# Side-chain changes at a nanobody interface with a CdiI immunity protein

A helix-borne methionine, lying among nonpolar and acidic neighbors, marks the binding site on the target, a CdiI immunity protein domain-containing protein from Methylocystis sp. The binder is a nanobody. All structures and binding changes described here come from computational prediction, and none is measured.

Target sequence: MPAPKPTPEFKSIVGVFCPYADEVYSSAEEMVDAGWQTLLESQLETAKAYIEELVSGKYSEEELRDVWRASNANVSPFRGAEGSCTEFLEFIRSRYDKFERSWESDE

Starting nanobody: EVQLVESGGGLVQPGGSLRLSCVGSGRSLSFYETGWYRQAPGQEPEFLARIFVSGTTDYADSVKGRFTISRDLAKSTVYLQMDYLKPEDTAVYYCNAEHILTDDDAWGQGTQVTVSS

Folding the sequences together gives this model.
């Protein structure tokens, strides 16, 4: 079963990843957090749910790499290591729990 | 490009322990998958352990339970703790770093570990 196509929210997150990100961000955590910060508060749960579906165990590493290639990402942050796309998607998801911006502003 | 330098190798008796260090310079290791490999004379390189950008670790079956990979990003250092060493563990040990965003792959020069009574 092919993995679901990248959503606009997912594309927005991974769209900040670029070959020179380590000249802009002090860490991979900071880069991923910047990706989450591209979303409006109303988009956050949709992005979270999509990534959770990707890493649910239903899809192969190869299928997840295809999703990444179909996104707006300028880089593929997984090469050589089996399971590294899965691991990176889980990393992106984990940063949601640490993200503290915008949805807590007065509405 | 990152530069890697290993240290901590040496001669140790069977059952002993060693801790290898791999110091990175030039770039933050935060954007790298890092790991340890070894190669004995006349053999193919063997994967031992890796630590993903997230901090999650992965081990070869041959060393699981005896070797532990860790890192200290503030010191730009990756470690390999090796316990219960056996003569079969004798090899040159190499650290590796693969940048998650670019083609930058780096290898250290290697450090010799010899397990002999």
């Amino acid at each position: 079963m092919p993995a679901p196509k990248p959503t606009p929210e997912f594309k927005s997150i991974v769209g900040v990843f670029c070959p020179y990100a380590d000249e802009v961000y002090s860490s991979a955590e900071e880069m991923v957090d910047a990706g989450w910060q591209t979303l409006l508060e109303s988009q956050l749960e949709t992005a979270k749910a999509y990534i959770e579906e990707l890493v649910s165990g239903k899809y192969s590493e190869e299928e997840l790499r295809d999703v990444w290639r179909a996104s707006n990402a300028n880089v593929s942050p997984f090469r050589g290591a089996e399971g590294s796309c899965t691991e990176f998607l889980e990393f992106i998801r984990s940063r949601y729990d640490k993200f503290e911006r915008s949805w807590e502003s007065d509405e | 490009e990152v530069q890697l330098v290993e240290s901590g190798g040496g001669l140790v008796q069977p059952g002993g322990s060693l801790r290898l260090s791999c110091v990175g310079s030039g770039r933050s290791l935060s954007f790298y998958e890092t790991g340890w490999y070894r190669q004995a004379p006349g053999q193919e390189p063997e994967f031992l352990a890796r630590i993903f950008v997230s901090g999650t670790t992965d081990y070869a079956d041959s060393v699981k339970g005896r070797f532990t990979i860790s890192r200290d990003l503030a010191k730009s250092t990756v470690y390999l703790q090796m316990d219960y060493l056996k003569p079969e563990d004798t090899a040159v040990y190499y650290c590796n770093a693969e940048h998650i965003l670019t083609d930058d792959d780096a290898w250290g020069q290697g450090t010799q570990v010899t397990v002999s009574s």

Numbering is sequential along each chain, with no antibody scheme applied. Changed residues always belong to the binder, and each mutant is compared with the parent, the best design up to that point.

## 1. Positions 27, 33, 101 and 103

This mutant has aspartate in place of Arg27, lysine in place of Glu33, tyrosine in place of Leu101 and isoleucine in place of Asp103. Arg27 and Asp103 form salt bridges with target Asp22 and Arg79, Glu33 grazes target Ala81 and Ser84, and Leu101 rests against target Ala21, Met31 and Val75.

As a variant of the parent, it is predicted to be a far weaker binder. No reliable pose emerges, though placing an acid near target Asp22 may contribute.

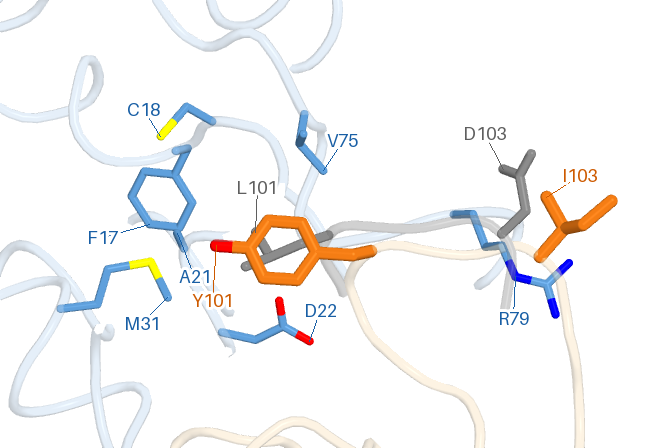
Tyrosine in place of Leu101 and isoleucine in place of Asp103, with target residues including Met31 and Arg79 (old side chains gray, new orange, target blue). Each close-up shows one of several predicted models, with close polar atoms joined by dashes; the text counts only contacts that most of the models share.

## 2. Position 103

Proline in place of Asp103 removes the CDR3 carboxylate that pairs with target Arg79. Once it is introduced, modelled binding is neither tighter nor weaker, and the parent stays. Proline only brushes the arginine, and binder Thr56 loses its hydrogen bond to target Glu87, so both interactions seem dispensable here.

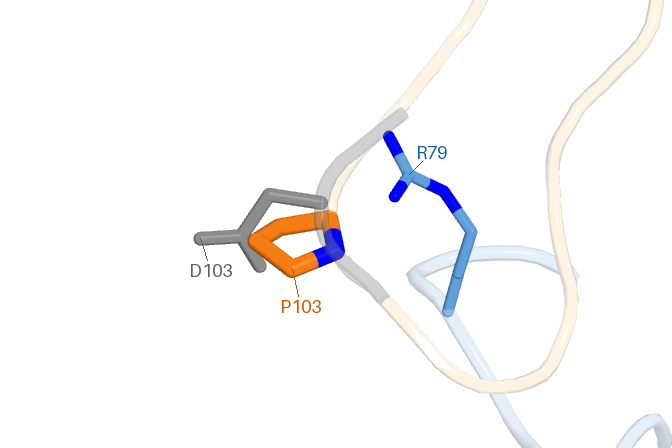
Proline in place of Asp103, with target Arg79.

## 3. Position 105

Glutamate in place of Asp105 lengthens a side chain with no stable target contact. Should it be adopted, the target is expected to be held about equally tightly. Glutamate finds no partner either, and the change is left out.

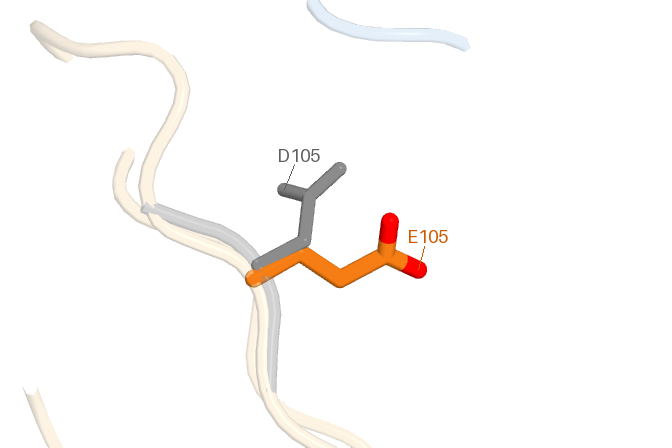
Glutamate in place of Asp105, with no target residue near enough to draw.

## 4. Position 101

Consider tyrosine in place of Leu101, which contacts target Ala21, Met31 and Val75. It hurts predicted binding. Tyrosine keeps Val75, reaches Pro19 and hydrogen-bonds to the backbone of target Cys18, but leaves Ala21 and Met31. The new polar contact apparently cannot repay the lost hydrophobic fit.

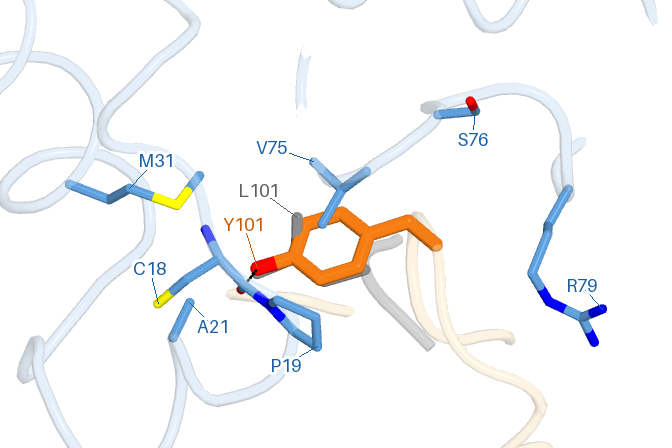
Tyrosine in place of Leu101, with target Cys18, Pro19, Ala21, Met31 and Val75.

## 5. Positions 27, 31, 54 and 103

Here serine stands in place of Arg27, leucine in place of Phe31, asparagine in place of Ser54 and tyrosine in place of Asp103. Arg27 and Asp103 supply salt bridges, Ser54 touches target Phe91, and Phe31 covers target Ala21, Asp22, Ser27, Ala28 and Met31.

The binder ends up with much worse computed binding. Its placement is too uncertain to assign a cause.

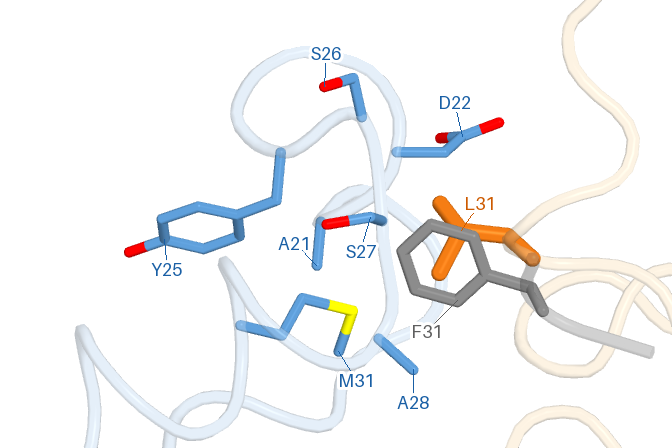
Leucine in place of Phe31, with target Ala21, Asp22, Ala28 and Met31.

## 6. Position 33

Aspartate in place of Glu33 shortens a CDR1 acid that skims target Ala81 and Ser84. The change appears beneficial to predicted binding, and this mutant becomes the parent.

Aspartate makes no lasting target contact, so the benefit is probably indirect. Binder Phe31 trades target Ala21 for Tyr25, binder Val53 gains target Ala28, and Leu101 releases target Val75. The shorter side chain may let the loops settle differently.

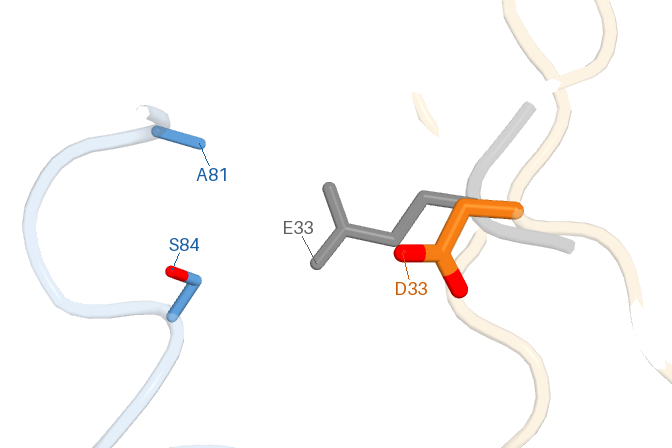
Aspartate in place of Glu33, with target Ala81 and Ser84.

## 7. Positions 52, 54, 99 and 101

The changes are tyrosine in place of Phe52, leucine in place of Ser54, tyrosine in place of His99 and glutamate in place of Leu101. Phe52 leans on target Ser84 and Glu87, Ser54 and His99 hydrogen-bond to target Glu87 and Asp22, and Leu101 meets target Pro19, Ala21 and Met31.

Relative to the parent, this is a far weaker predicted binder, with no dependable pose. A charge on the nonpolar patch at position 101 is one plausible cause.

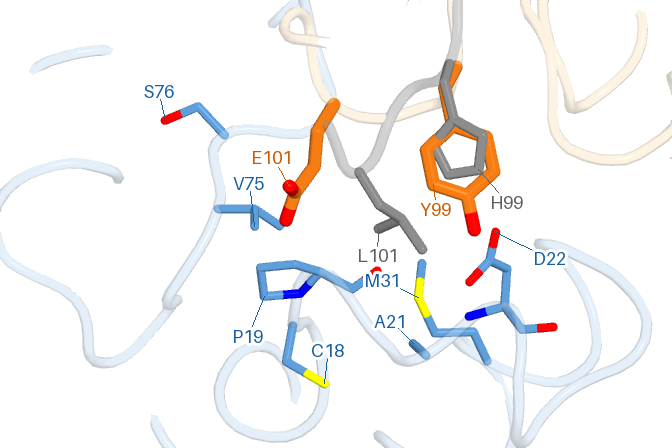
Glutamate in place of Leu101 and tyrosine in place of His99, overlaid on the parent's pose, with target Ala21, Asp22 and Met31.

## 8. Positions 54, 98, 101 and 102

This mutant combines threonine in place of Ser54, phenylalanine in place of Glu98, isoleucine in place of Leu101 and valine in place of Thr102. The old residues touch, respectively, target Glu87 and Phe91, Arg79, the Met31 patch, and Pro19.

Once these are introduced, modelled binding becomes much weaker. Isoleucine still reaches target Met31, but threonine loses the Glu87 hydrogen bond, phenylalanine disengages and valine leaves Pro19. Binder Asp105 also loses a salt bridge to target Arg79 present in this parent. The losses may add up.

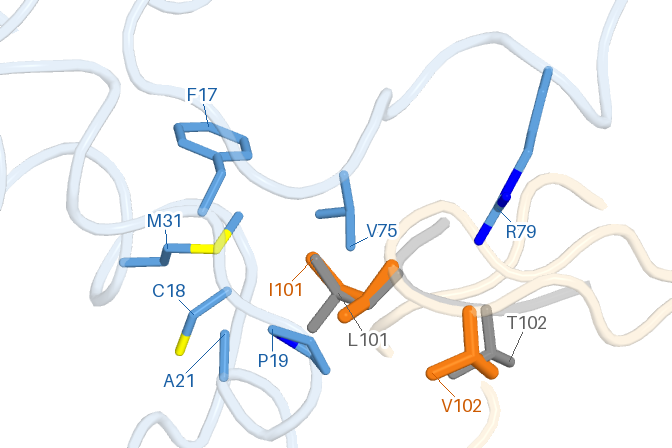
Isoleucine in place of Leu101 and valine in place of Thr102, with target Pro19, Met31 and Arg79.

## 9. Positions 31, 54, 56 and 98

Tyrosine in place of Phe31 accompanies aspartate in place of both Ser54 and Thr56, and methionine in place of Glu98. Phe31 spans target residues from Asp22 to Met31, both hydroxyls bond to target Glu87, and Glu98 lies against target Arg79.

Should these be adopted, the target is predicted to be held far more weakly. No trustworthy pose results, perhaps because the aspartates repel Glu87.

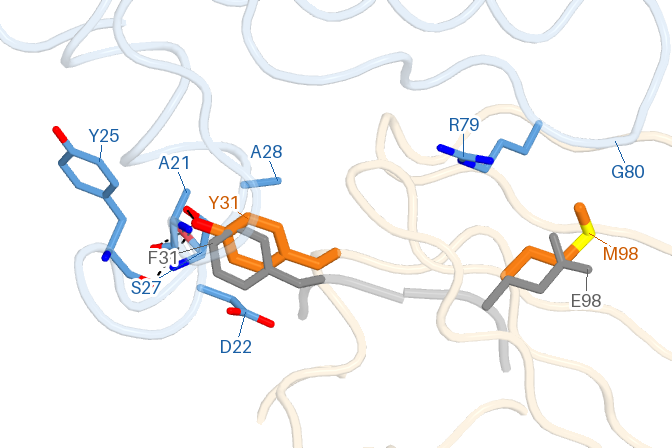
Tyrosine in place of Phe31 and methionine in place of Glu98, with target Asp22, Tyr25 and Arg79.

## 10. Positions 30, 31, 98 and 104

Consider alanine in place of Ser30, tyrosine in place of Phe31, proline in place of Glu98 and glutamate in place of Asp104. The first two parent residues contact target Ser27, while Glu98 and, marginally, Asp104 contact target Arg79.

The set greatly hurts computed binding. Tyrosine hydrogen-bonds to the Ser27 backbone, but alanine only grazes target Ala28, proline shifts to target Gly80 and glutamate disengages. A disturbed CDR3 could be responsible.

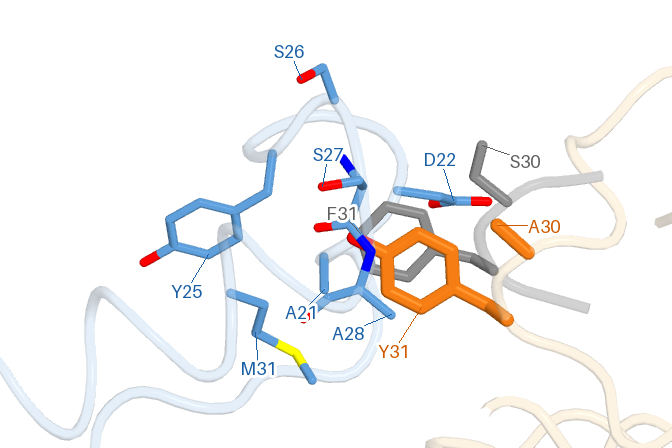
Tyrosine in place of Phe31 and alanine in place of Ser30, with target Ser27, Ala28 and Met31.

## 11. Position 31

Leucine in place of Phe31 removes the ring lying against target Asp22, Tyr25, Ser27, Ala28 and Met31. The binder ends up with worse predicted binding. Leucine touches target Ala21, Asp22 and Ala28 but misses Tyr25, Ser27 and Met31, suggesting that it is too small to cover this surface.

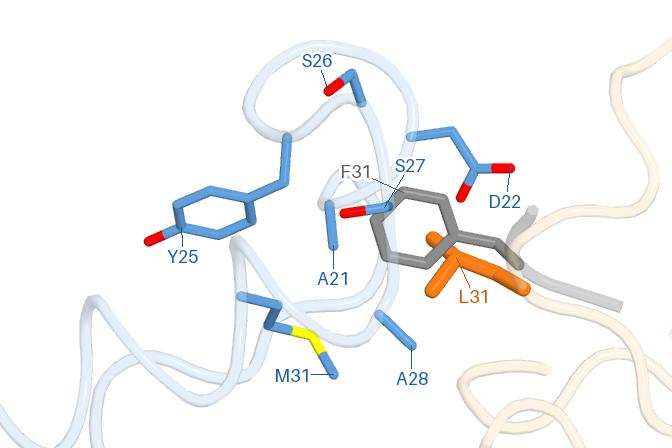
Leucine in place of Phe31, with target Tyr25, Ser27, Ala28 and Met31.

## 12. Position 54

Proline in place of Ser54 alters a CDR2 residue that hydrogen-bonds to target Glu87 and touches Phe91. It appears detrimental to modelled binding. Proline contacts target Phe88 and Phe91 but cannot donate a hydrogen bond, and binder Phe52 slips off Glu87. Lost polarity or a constrained backbone could explain the result.

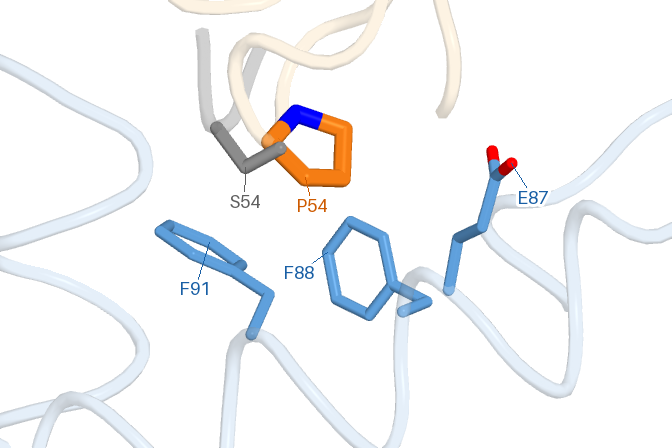
Proline in place of Ser54, with target Glu87, Phe88 and Phe91.

## 13. Positions 31, 52, 101 and 103

This mutant has glycine in place of Phe31, threonine in place of Phe52, valine in place of Leu101 and serine in place of Asp103. Phe31 and Leu101 share target Met31, Phe52 meets target Glu87, and Asp103 now only brushes target Arg79.

As a variant of the parent, it is expected to bind far more weakly. No credible pose is found, probably because so much hydrophobic bulk is removed.

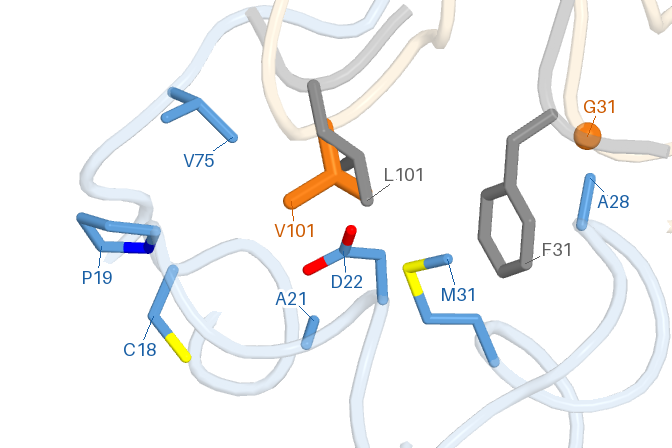
Valine in place of Leu101 and glycine in place of Phe31, with target Ala21, Ala28 and Met31.

## 14. Position 105

Glutamate in place of Asp105 returns, now in a parent whose aspartate pairs with target Arg79. Once it is introduced, predicted binding is essentially unchanged, and the parent stays. The salt bridge disappears, suggesting that it contributes little.

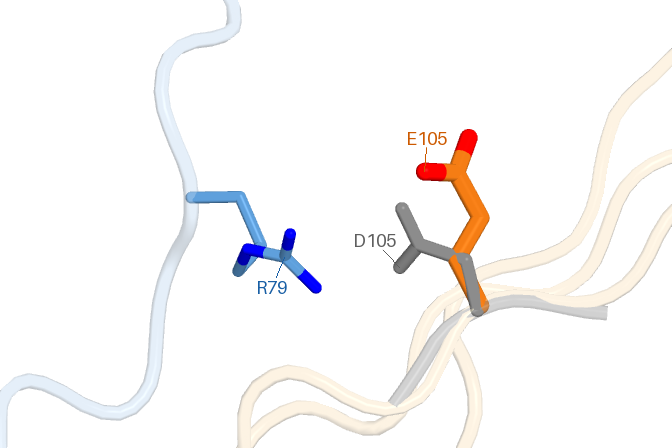
Glutamate in place of Asp105, with target Arg79.

## 15. Positions 30, 31, 50 and 100

Histidine stands in place of Ser30, Phe31 and Arg50, and arginine in place of Ile100. The first two parent residues contact the target around Ser27, Arg50 touches target Ala81, and Ile100 sits against target Pro77 and Phe88.

Should these be adopted, the modelled hold on the target is far weaker. The pose is unresolved, but polar groups at hydrophobic positions 31 and 100 may be costly.

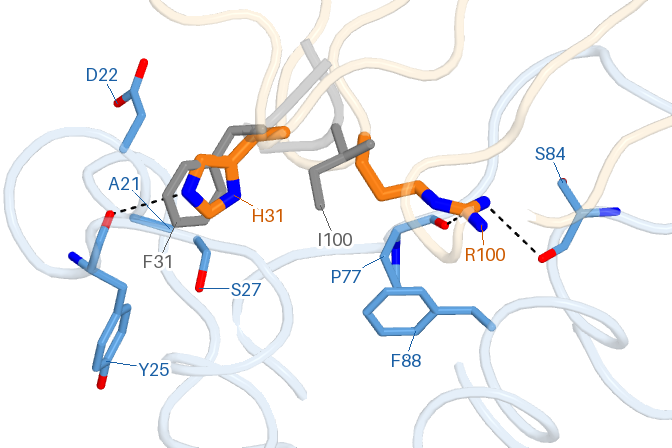
Histidine in place of Phe31 and arginine in place of Ile100, with target Tyr25, Pro77 and Phe88.

## 16. Positions 98, 101, 102 and 103

Consider aspartate in place of Glu98, phenylalanine in place of Leu101, serine in place of Thr102 and glutamate in place of Asp103. The parent's acids border target Arg79, while Leu101 and Thr102 share target Pro19.

The combination hurts predicted binding. Phenylalanine reaches target Phe17, Met31, Val75, Pro77 and Phe88, but the other new residues make little or no contact, and binder Ile100 loses Pro77. The ring may crowd its neighbor.

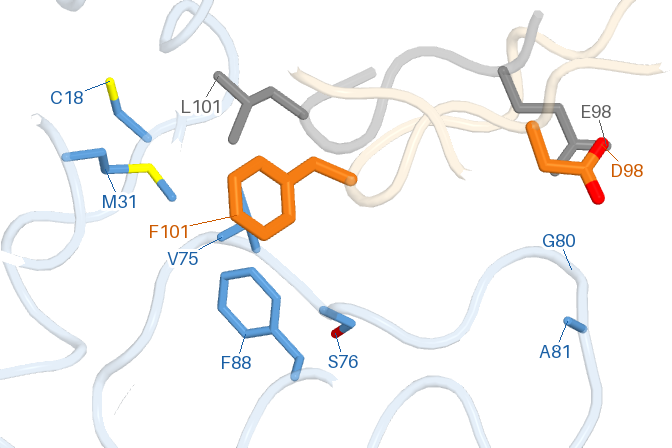
Phenylalanine in place of Leu101 and aspartate in place of Glu98, with target Met31, Gly80 and Phe88.

## 17. Positions 30, 31, 54 and 103

The changes are glycine in place of Ser30, tryptophan in place of Phe31, glutamine in place of Ser54 and asparagine in place of Asp103. The first two parent residues contact target Ser27, Ser54 bonds to target Glu87, and Asp103 skims target Arg79.

The binder ends up with much worse expected binding. Tryptophan spreads widely and bonds to the backbone of target Tyr25, yet binder positions 52, 54 and 56 all lose Glu87. The loosening of CDR2 may outweigh the added CDR1 contact.

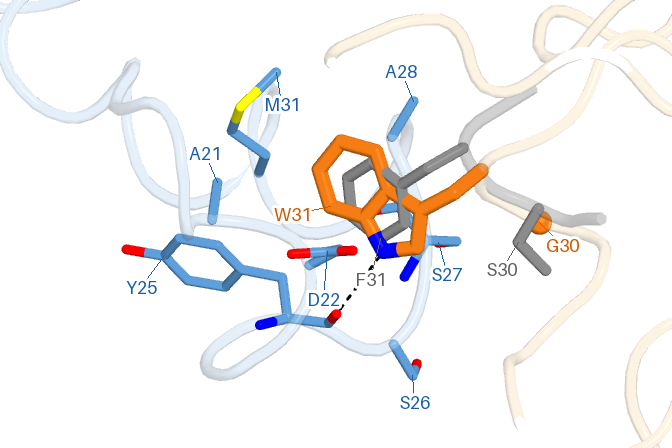
Tryptophan in place of Phe31 and glycine in place of Ser30, with target Tyr25, Ala28 and Met31.

## 18. Positions 56, 57, 99 and 103

This mutant has asparagine in place of Thr56, proline in place of both Thr57 and Asp103, and glycine in place of His99. Thr56 and His99 hydrogen-bond to target Glu87 and Asp22, Thr57 has no stable contact, and Asp103 skims target Arg79.

The set appears beneficial to computed binding and gives the new parent. Asparagine keeps the Glu87 bond, Pro57 stays clear of the target, and Gly99 and Pro103 only brush Arg79. Binder Arg27 and Ser30 gain hydrogen bonds to the backbones of target Pro19 and Ala28. The loops may adopt better shapes, although no single change can be credited.

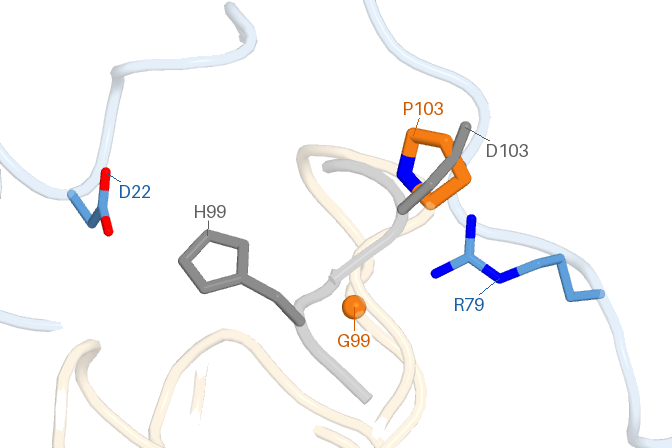
Glycine in place of His99 and proline in place of Asp103, with target Asp22 and Arg79.

## 19. Positions 27, 99, 101 and 105

Alanine in place of Arg27 joins aspartate in place of Gly99, tryptophan in place of Leu101 and glutamate in place of Asp105. Arg27 engages target Pro19 and Asp22, Leu101 covers the Met31 patch, Gly99 grazes target Arg79, and Asp105 pairs with it.

Relative to the parent, this is a far weaker predicted binder. Both salt bridges vanish. Tryptophan makes broad contact, but binder Phe31, Ile100 and Thr102 lose target Met31, Pro77 and Pro19, respectively, which suggests crowding.

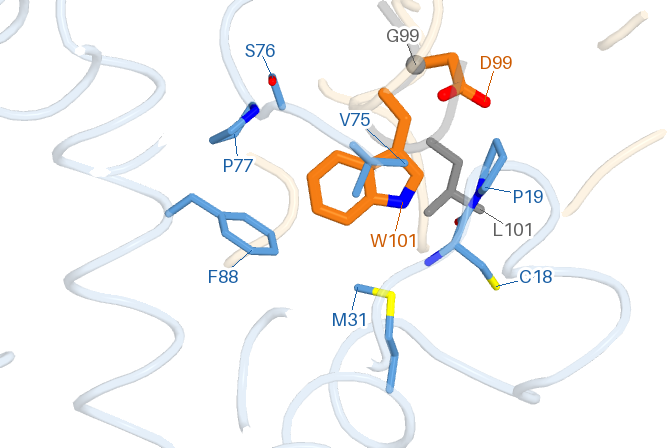
Tryptophan in place of Leu101 and aspartate in place of Gly99, with target Pro19, Met31 and Pro77.

## The resulting design and the target's preferences

The best design is mutant 18, carrying Asp33, Asn56, Pro57, Gly99 and Pro103. It is predicted to bind far better than the starting nanobody, with a confidently modelled interface.

Final sequence: EVQLVESGGGLVQPGGSLRLSCVGSGRSLSFYDTGWYRQAPGQEPEFLARIFVSGNPDYADSVKGRFTISRDLAKSTVYLQMDYLKPEDTAVYYCNAEGILTPDDAWGQGTQVTVSS

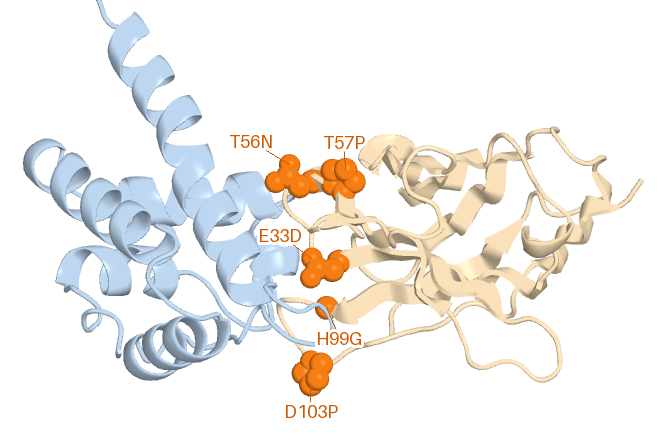
The final complex, with the target pale blue, the binder pale orange and side chains that differ from the start as orange spheres.

The predictions favor a hydrophobic center, with phenylalanine at binder position 31 and leucine at 101 both meeting target Met31. Ile100 against target Pro77 and Phe88 extends this surface, though it is never changed alone. At the edges they favor a small hydrogen-bond donor at 54 and another donor at 56 for target Glu87. Arg27 pairs with target Asp22, and every mutant lacking it fares poorly, always alongside other changes.

The salt bridges to target Arg79 appear individually expendable, and the predicted gains come from peripheral changes that leave the center intact. The predictions argue against a smaller side chain at 31, a bulky ring at 101, proline at 54 and, less directly, charges on the hydrophobic patch or acids facing target Glu87.